# Side-chain substitutions in a minibinder against a DUF4942 domain-containing protein

A surface that mixes hydrocarbon with polar groups poses a chemical problem: a binder must displace water from the first without leaving the second short of hydrogen-bond partners. The largely helical site on this target, a DUF4942 domain-containing protein from Gammaproteobacteria, presented such a mixture. All structures described here, and all gains, losses and neutral effects, were computational estimates rather than measurements.

Target sequence: MSIENTLIDELNTSENTGDIIPSVPIDLIIAQRTAGIAAFMEGLEKLREAELLFAAAAEKDWFSGLDEIVASGRRCRKENEIEALRRRVARCVDSSIWTRLMTQTGMFTFMSSEQHDKWTDRVYSEECPEVTLDNVISTFQHLHASKNETFVTGIIDVFRKLSRDYKTNNPCRLGKKIILEGVLSINISRNRYASVRTNAQNWINDLARAFCLIDNKNVPDSRIAEGSQYRDFINLNSYTLNGVFTCEWFTIKSFWKGSAHVTFTRPDLVDKINEIVASRYPDALPSRV

Starting binder: SHSKIIKFLAEILPSAEAEVAASKSLSPAQKKEKNKQIAKDKKELRRIAAPAAKPGLSAAEEEKISRELTDLLLRVMNFSFNLEPN

Co-folded model of the target and the binder:
Amino acid sequence: MSIENTLIDELNTSENTGDIIPSVPIDLIIAQRTAGIAAFMEGLEKLREAELLFAAAAEKDWFSGLDEIVASGRRCRKENEIEALRRRVARCVDSSIWTRLMTQTGMFTFMSSEQHDKWTDRVYSEECPEVTLDNVISTFQHLHASKNETFVTGIIDVFRKLSRDYKTNNPCRLGKKIILEGVLSINISRNRYASVRTNAQNWINDLARAFCLIDNKNVPDSRIAEGSQYRDFINLNSYTLNGVFTCEWFTIKSFWKGSAHVTFTRPDLVDKINEIVASRYPDALPSRV
Amino acid sequence: SHSKIIKFLAEILPSAEAEVAASKSLSPAQKKEKNKQIAKDKKELRRIAAPAAKPGLSAAEEEKISRELTDLLLRVMNFSFNLEPN
Repeated sequence: MSIENTLIDELNTSENTGDIIPSVPIDLIIAQRTAGIAAFMEGLEKLREAELLFAAAAEKDWFSGLDEIVASGRRCRKENEIEALRRRVARCVDSSIWTRLMTQTGMFTFMSSEQHDKWTDRVYSEECPEVTLDNVISTFQHLHASKNETFVTGIIDVFRKLSRDYKTNNPCRLGKKIILEGVLSINISRNRYASVRTNAQNWINDLARAFCLIDNKNVPDSRIAEGSQYRDFINLNSYTLNGVFTCEWFTIKSFWKGSAHVTFTRPDLVDKINEIVASRYPDALPSRV
Repeated sequence: SHSKIIKFLAEILPSAEAEVAASKSLSPAQKKEKNKQIAKDKKELRRIAAPAAKPGLSAAEEEKISRELTDLLLRVMNFSFNLEPN
């Protein structure tokens, strides 16, 4: 302790000292300080233990998202506030566990980007189902029973993104070629260059996924799937838009107006996709069939 | 409980086998490979289920069975979702 000797001397020159100075319980102050520090360190250790358990349950290297809950929880006093806090902690953990389970089962790989986003939005909402054995089994039973509907809905989501130009796209079936609008973001600041919009990348991934599933091929991770490959191709050709992107299922010719022409190379798979849509979406058939 | 997972797996594995048999897009070689995996998973389920049915399991035995059932469940669900939709 390096208190200035001048400060101490100034305290000693106080003139109004004829009175009894009230006893300062310095021993109590030090005991409260020491016990408070010990309690604080125990609390941090318990929090670290909880974070390690949650990380293990979620199959993560570390678990985050507790800081705000801890901060607000320190102010909770009433029983209803404590119960709400418990539910908030549980939801935070359970959303991470659901994400782990859906990833490990391959369900996210099977889903379209839109279906994946809807699931994620629900799981990270107040409607997150509690992680219990009954709820996990019930969820897996439901997802398994609805597998065909999930697949068909994912294909329909692909069709929703097709251009409304009736001359080149049919919203109820795929032809030899389709035209996608709004695929490229065109930057014109210094030099004109193009990049692939995230929604278009996701759409191309979803289209290729449908072909993979129908052809009994493994669906690649989204980071290396056909939409991501197309983005990488455009990045390499961003100033010229030269060349044609090619994968097993289709080719893509890109244009400066931000559109892309997708030409299919597997007509057998296109026929199967169209048959699936027609069987589940009667508007794909002529009205007098 | 172990019985819920075991019952669910006992339902899913025959369902997957039926889907493979009914598939029009799988080649005979692909059907053989997928049925081989299903047979392997059925064997694993029987191996785990026998000790799980006994009363008086220790906490360590309960944990081991739970881990093995969970691993099998996740693998079987992953396999099921990679089968062609009907």

The 86-residue binder met the target mainly through helix 1, helix 3 and its C-terminal loop. Below, residues numbered up to 86 belong to the binder, and those above 100 to the target. Each mutant was made from, and compared with, the best design up to that point, called the parent sequence.

## Lys4Asn and Glu11Leu

What Lys4Asn and Glu11Leu together did to predicted binding was reduce it. In helix 1, Lys4 had rested against Leu133 and formed a salt bridge with Asp134, which the shorter, uncharged asparagine only grazed. Leu11 lost the glutamate's faint contact with Gln141. The missing charge pair was a plausible cause, although the mutations were not separated.

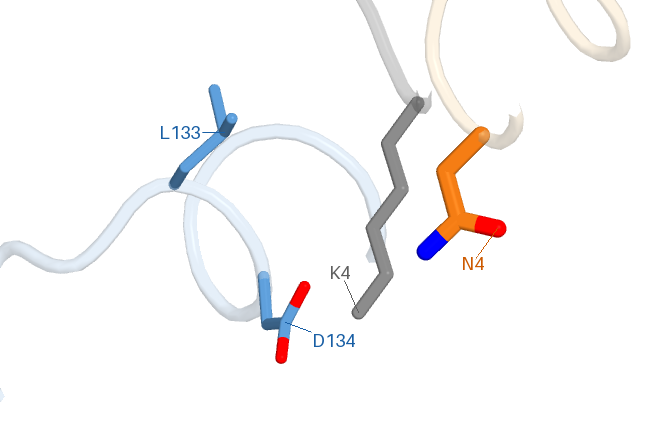
Lys4Asn beside Leu133 and Asp134, with the old side chain gray, the new one orange and target residues blue. Dashes in these pictures mark polar contacts in a single prediction; the description keeps to bonds found in a majority of the models.

## Pro85Glu

Pro85Glu produced weaker predicted binding. In the C-terminal loop, proline had lain against the target's Phe110 and Phe151, whereas glutamate lay against Asn218. Leaving those aromatic rings was probably costly in this parent sequence.

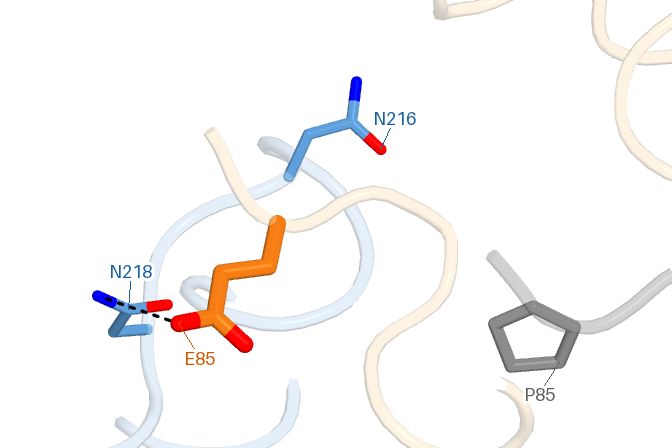
Pro85Glu near target Asn216 and Asn218, with the old binder superimposed on the new pose.

## Met77Arg

For modelled binding to the target, Met77Arg was severely detrimental. Methionine had reached from helix 3 to Thr105 and Phe140. The mutant could not be placed reliably on the target, suggesting that this spot had no room for a large, charged group.

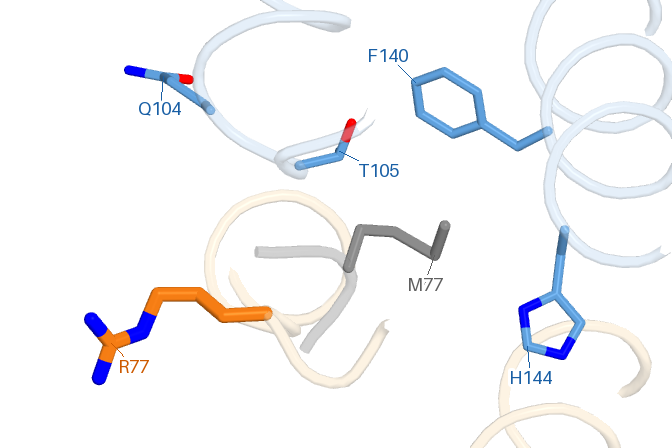
Met77Arg with target Gln104, Thr105, Phe140 and His144.

## Ser1Gly

Once Ser1Gly was in the sequence, predicted affinity was essentially unchanged. Either residue at the N-terminus merely brushed Leu133, and although Lys4 lost its packing against Asp134, the cost appeared negligible. Serine was retained.

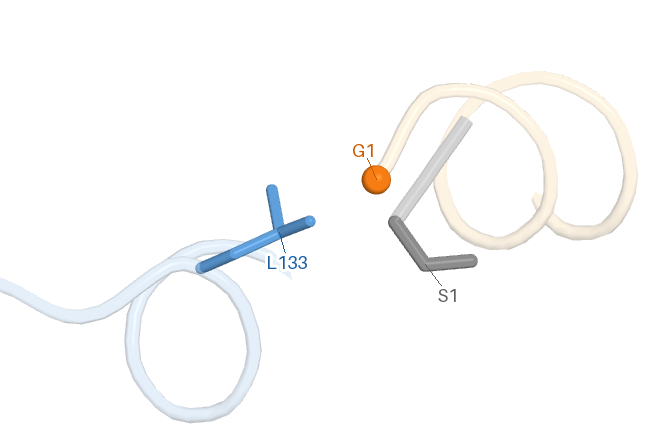
Ser1Gly beside target Leu133.

## Glu84Val

The effect of Glu84Val on computed binding was to improve it. The loop glutamate had only skimmed Leu213, Ile214 and Asn216, while valine settled against Phe151 and Leu213. A branched hydrocarbon presumably suited this nonpolar patch better than a carboxylate, which is costly to remove from water. Val84 entered the parent sequence.

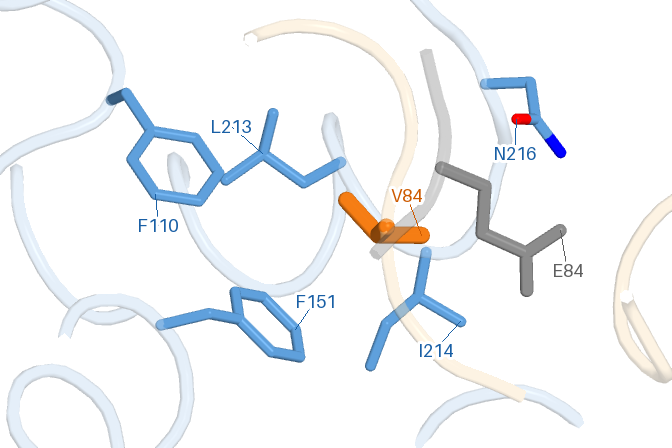
Glu84Val with target Phe110, Phe151, Leu213, Ile214 and Asn216.

## Leu73Phe

What Leu73Phe produced was tighter predicted binding. Both side chains met Phe140 from helix 3, but in the mutant the binder's Phe81 also reached that ring. The larger residue may therefore have consolidated an aromatic cluster. Phe73 was carried forward.

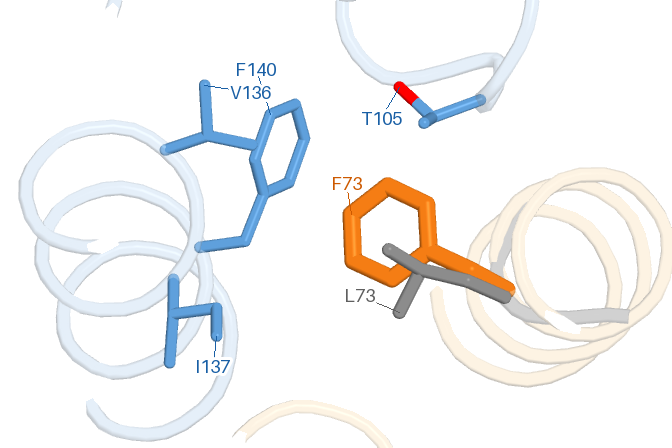
Leu73Phe with target Thr105, Val136, Ile137 and Phe140.

## Gln30Ser

For predicted binding, Gln30Ser was neutral. Shortening this helix 2 side chain removed a marginal contact with Asn216, which gained a hydrogen bond from the binder's Ser25. The parent sequence kept glutamine.

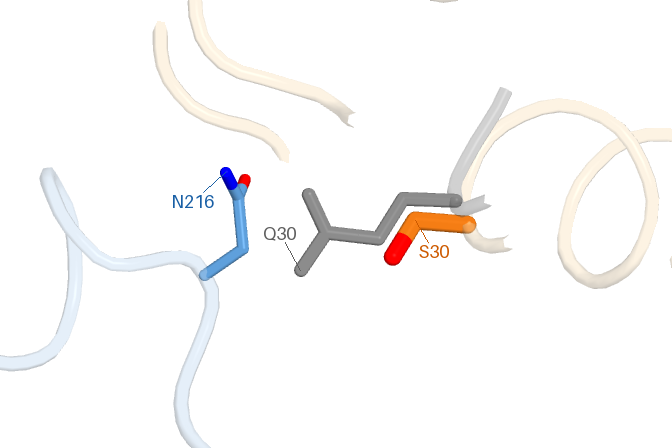
Gln30Ser near target Asn216.

## Glu19Asp

With Glu19Asp in place, computed affinity stayed about the same. Aspartate, though one methylene shorter, preserved the salt bridge from helix 1 to Lys147. Elsewhere, Leu83 gained a backbone hydrogen bond to that lysine and Pro85 lost its packing against Phe151. The mutation was not adopted.

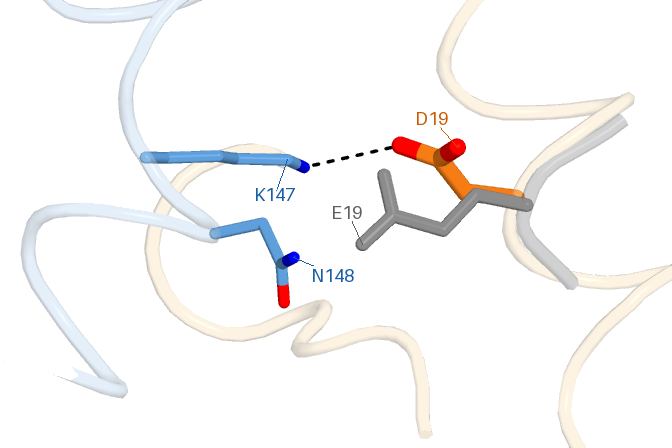
Glu19Asp with target Lys147 and Asn148.

## Phe81Val and Val84Leu

What Phe81Val and Val84Leu did to predicted binding was reduce it sharply. Phe81, in helix 3, had nestled among Thr105, Met107, Phe110, Phe140, Leu143 and Lys147. Valine reached Gly106, Met107 and Phe110 but fell short of the others. Since Leu84 kept its predecessor's contacts with Leu213 and Ile214, an underfilled pocket at position 81 seemed the likelier cause, though the pair could not establish this.

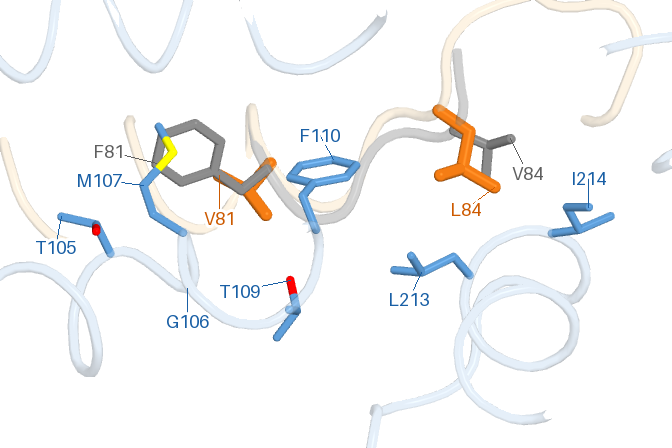
Phe81Val and Val84Leu with target Thr105, Gly106, Met107, Phe110, Leu213 and Ile214.

## Ile5Met and Pro85Glu

Together, Ile5Met and Pro85Glu produced tighter modelled binding, and both joined the parent sequence. In helix 1, isoleucine's packing against Leu133 gave way to light methionine contacts with Leu133 and Ile137. Glu85 exchanged proline's packing against Asn148 and Phe151 for a backbone hydrogen bond to Asn148. Meanwhile Phe73 reached Thr105, Val84 reached Phe110, and the Leu83 backbone bonded to Lys147.

Pro85Glu had been unfavorable alone, but in a parent sequence lacking Val84. Valine may now have covered the aromatic patch and made proline dispensable, although the contribution of Met5 could not be separated out.

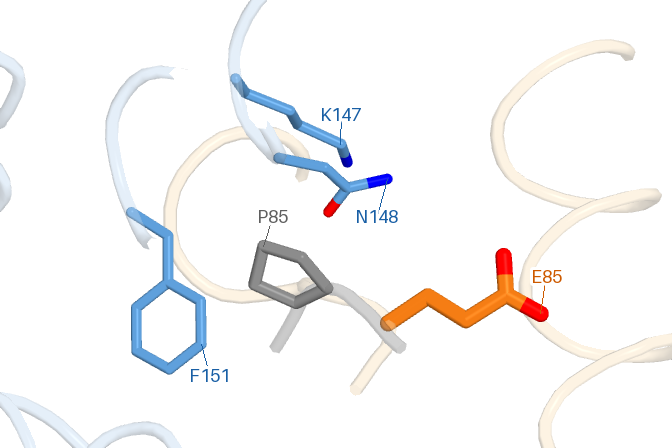
Pro85Glu with target Lys147, Asn148 and Phe151.

## Phe81Trp

For computed binding, Phe81Trp was neutral. Tryptophan retained the contacts with Met107, Phe110, Phe140 and Leu143, added Gly106 and His144, and hydrogen-bonded to the Thr105 backbone. The pocket apparently accepted a larger aromatic group but was already adequately filled. Phenylalanine stayed.

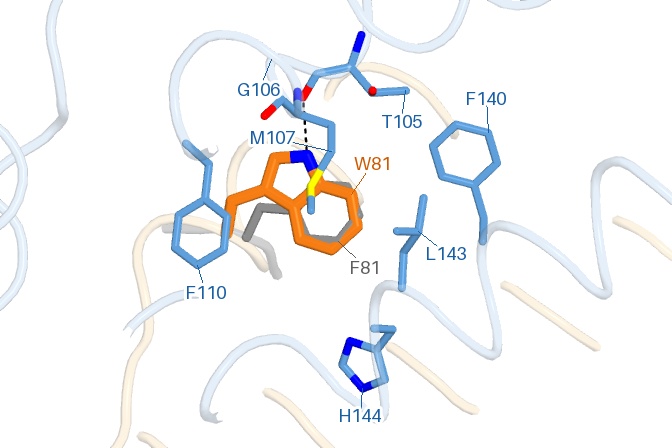
Phe81Trp among target Thr105, Gly106, Met107, Phe110, Phe140, Leu143 and His144.

## Phe8Leu and Ala16Leu

Once Phe8Leu and Ala16Leu were in helix 1, predicted affinity was higher. Leu8 held on to Ile137 and Gln141 but gave up Phe140, while Leu16 reached His144 from a position where alanine had made no lasting contact. New hydrogen bonds included one from Glu11 to Gln141. Nonpolar contact spread farther along the helix may have helped, but neither mutation was tested alone. Both were carried forward.

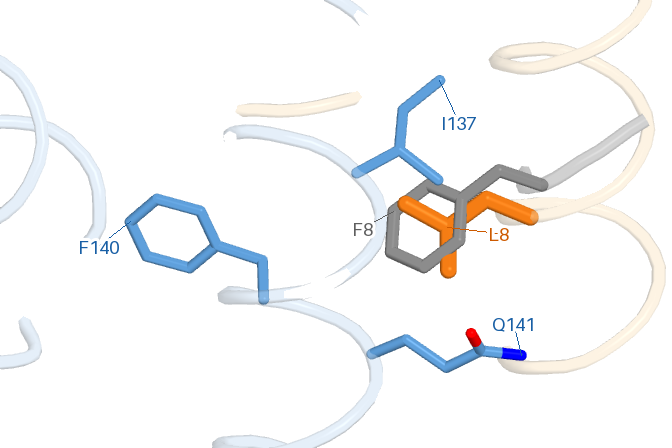
Phe8Leu with target Ile137, Phe140 and Gln141.

## Leu83Tyr

Leu83Tyr did essentially nothing to modelled binding. This loop position bonded to Lys147 through its backbone, which tyrosine supplied as well as leucine. Nearby, Asn82 gained a hydrogen bond to Asn218, while Val84 lost Leu213 and Glu85 lost its backbone bond to Asn148. Leucine was retained.

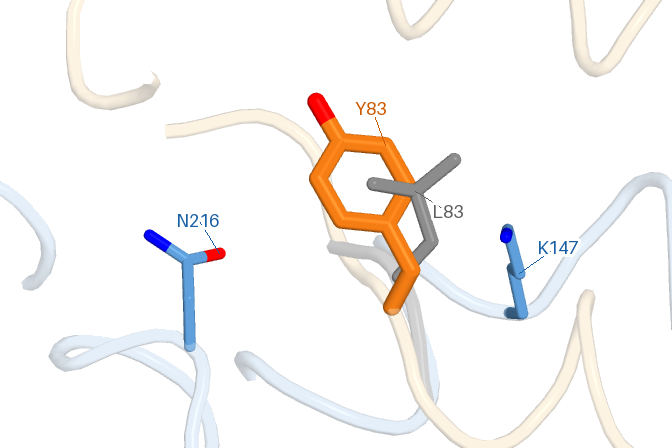
Leu83Tyr with target Lys147 and Asn216.

## Asn86Tyr

Asn86Tyr left predicted binding practically unaltered. The terminal asparagine had touched Ile214 and hydrogen-bonded to its backbone. Tyrosine surrendered that bond but lay against Phe151, Ile214 and Ile276, perhaps an even exchange. The parent sequence kept asparagine.

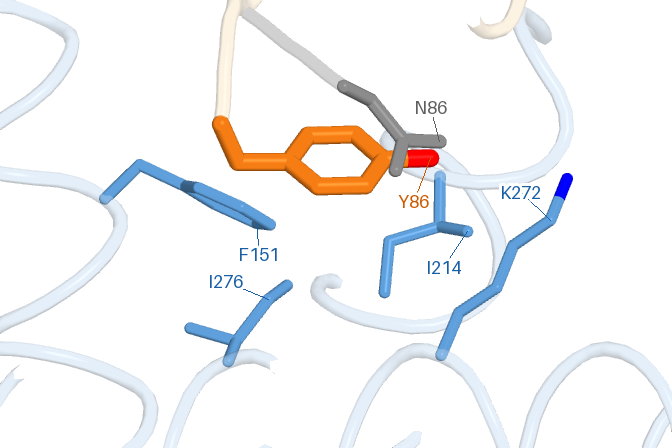
Asn86Tyr with target Phe151, Ile214, Lys272 and Ile276.

## Glu19Leu

For expected binding to the target, Glu19Leu was neutral. Leucine abolished the salt bridge and scarcely reached Lys147, while Glu85 gained a hydrogen bond to Asn148. Taken with Glu19Asp, this suggested that the charge pair contributed little, as is common for salt bridges exposed to water. Glu19 remained.

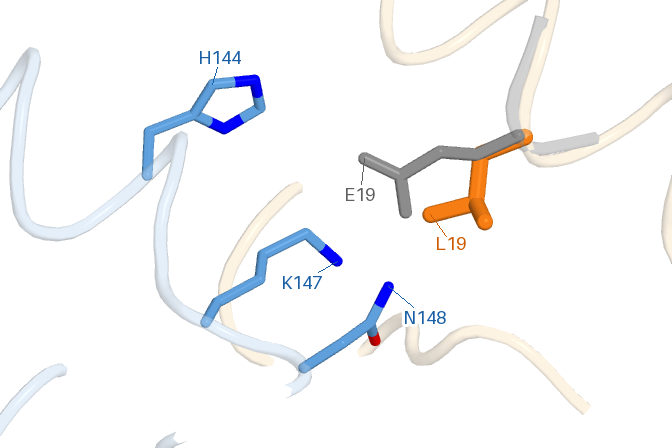
Glu19Leu with target His144, Lys147 and Asn148.

## Phe81Pro

With Phe81Pro in the sequence, predicted affinity was far lower. Proline touched only Gly106 and Phe110, and in the adjoining loop Val84 lost Phe110 and Asn86 lost its hydrogen bond to Ile214. Like valine, proline probably left the pocket underfilled, and its lack of an amide hydrogen may also have disturbed helix 3.

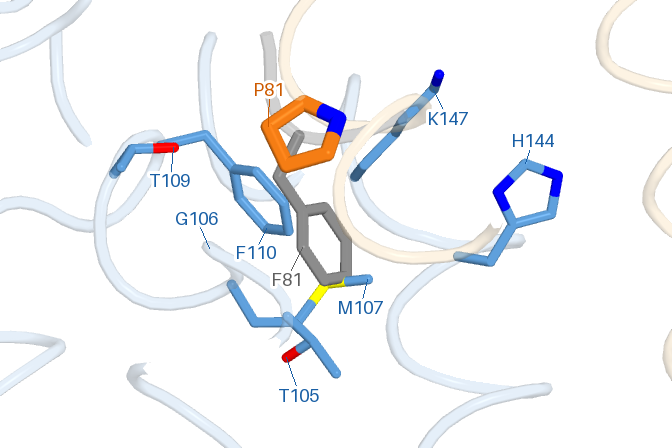
Phe81Pro with target Thr105, Gly106, Met107, Phe110, His144 and Lys147.

## Glu85Asp

What Glu85Asp did to computed binding was negligible. Aspartate lost the salt bridge that glutamate made with Arg280 in this parent sequence. It kept the packing and backbone bond to Asn148 and added a side-chain hydrogen bond there, possibly in compensation. Glutamate was retained.

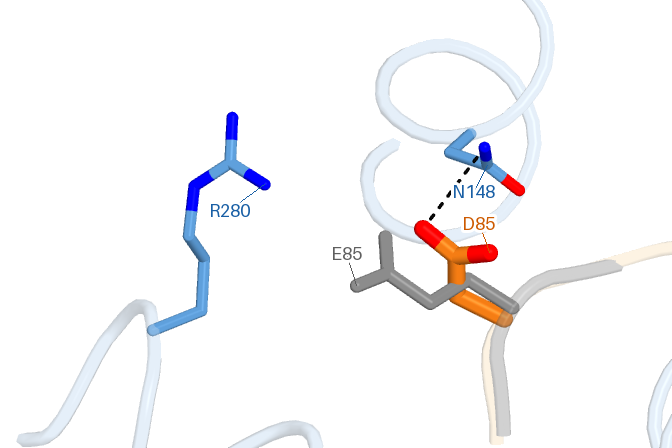
Glu85Asp with target Asn148 and Arg280.

## The resulting design and the target's preferences

The best design combined Ile5Met, Phe8Leu, Ala16Leu, Leu73Phe, Glu84Val and Pro85Glu. It ranked far above the starting binder in predicted binding, and its interface was modelled with confidence.

Final binder: SHSKMIKLLAEILPSLEAEVAASKSLSPAQKKEKNKQIAKDKKELRRIAAPAAKPGLSAAEEEKISRELTDLFLRVMNFSFNLVEN

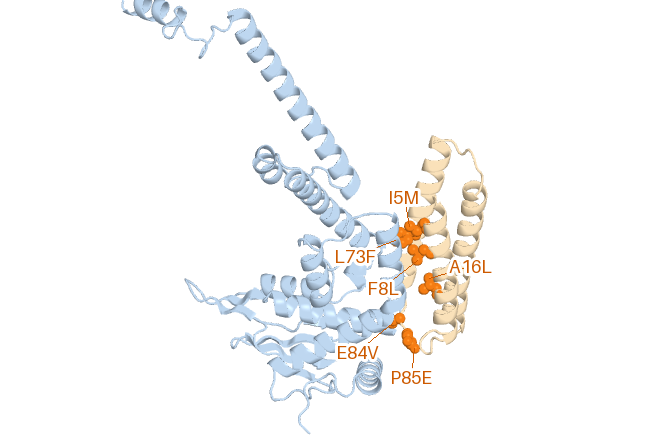
The final complex, with the target pale blue, the binder pale orange and side chains that differ from the start as orange spheres.

The predictions favored a nonpolar core on helix 3: phenylalanine at 73 and methionine at 77 against the target's Thr105 and Phe140, and a large aromatic residue, phenylalanine or tryptophan, at 81. In the following loop they preferred valine to glutamate at 84, facing Phe110, Phe151 and Leu213. With Val84 and Met5 present, either acidic residue served at 85, beside Asn148.

Along helix 1, the predictions favored leucines at 8 and 16 as a pair, and keeping Lys4 and Glu11 opposite Asp134 and Gln141. Positions 1, 19, 30, 83 and 86 tolerated the replacements tried. The changes to avoid were arginine at 77, proline and probably other small residues at 81, and loss of Pro85 while position 84 was still charged.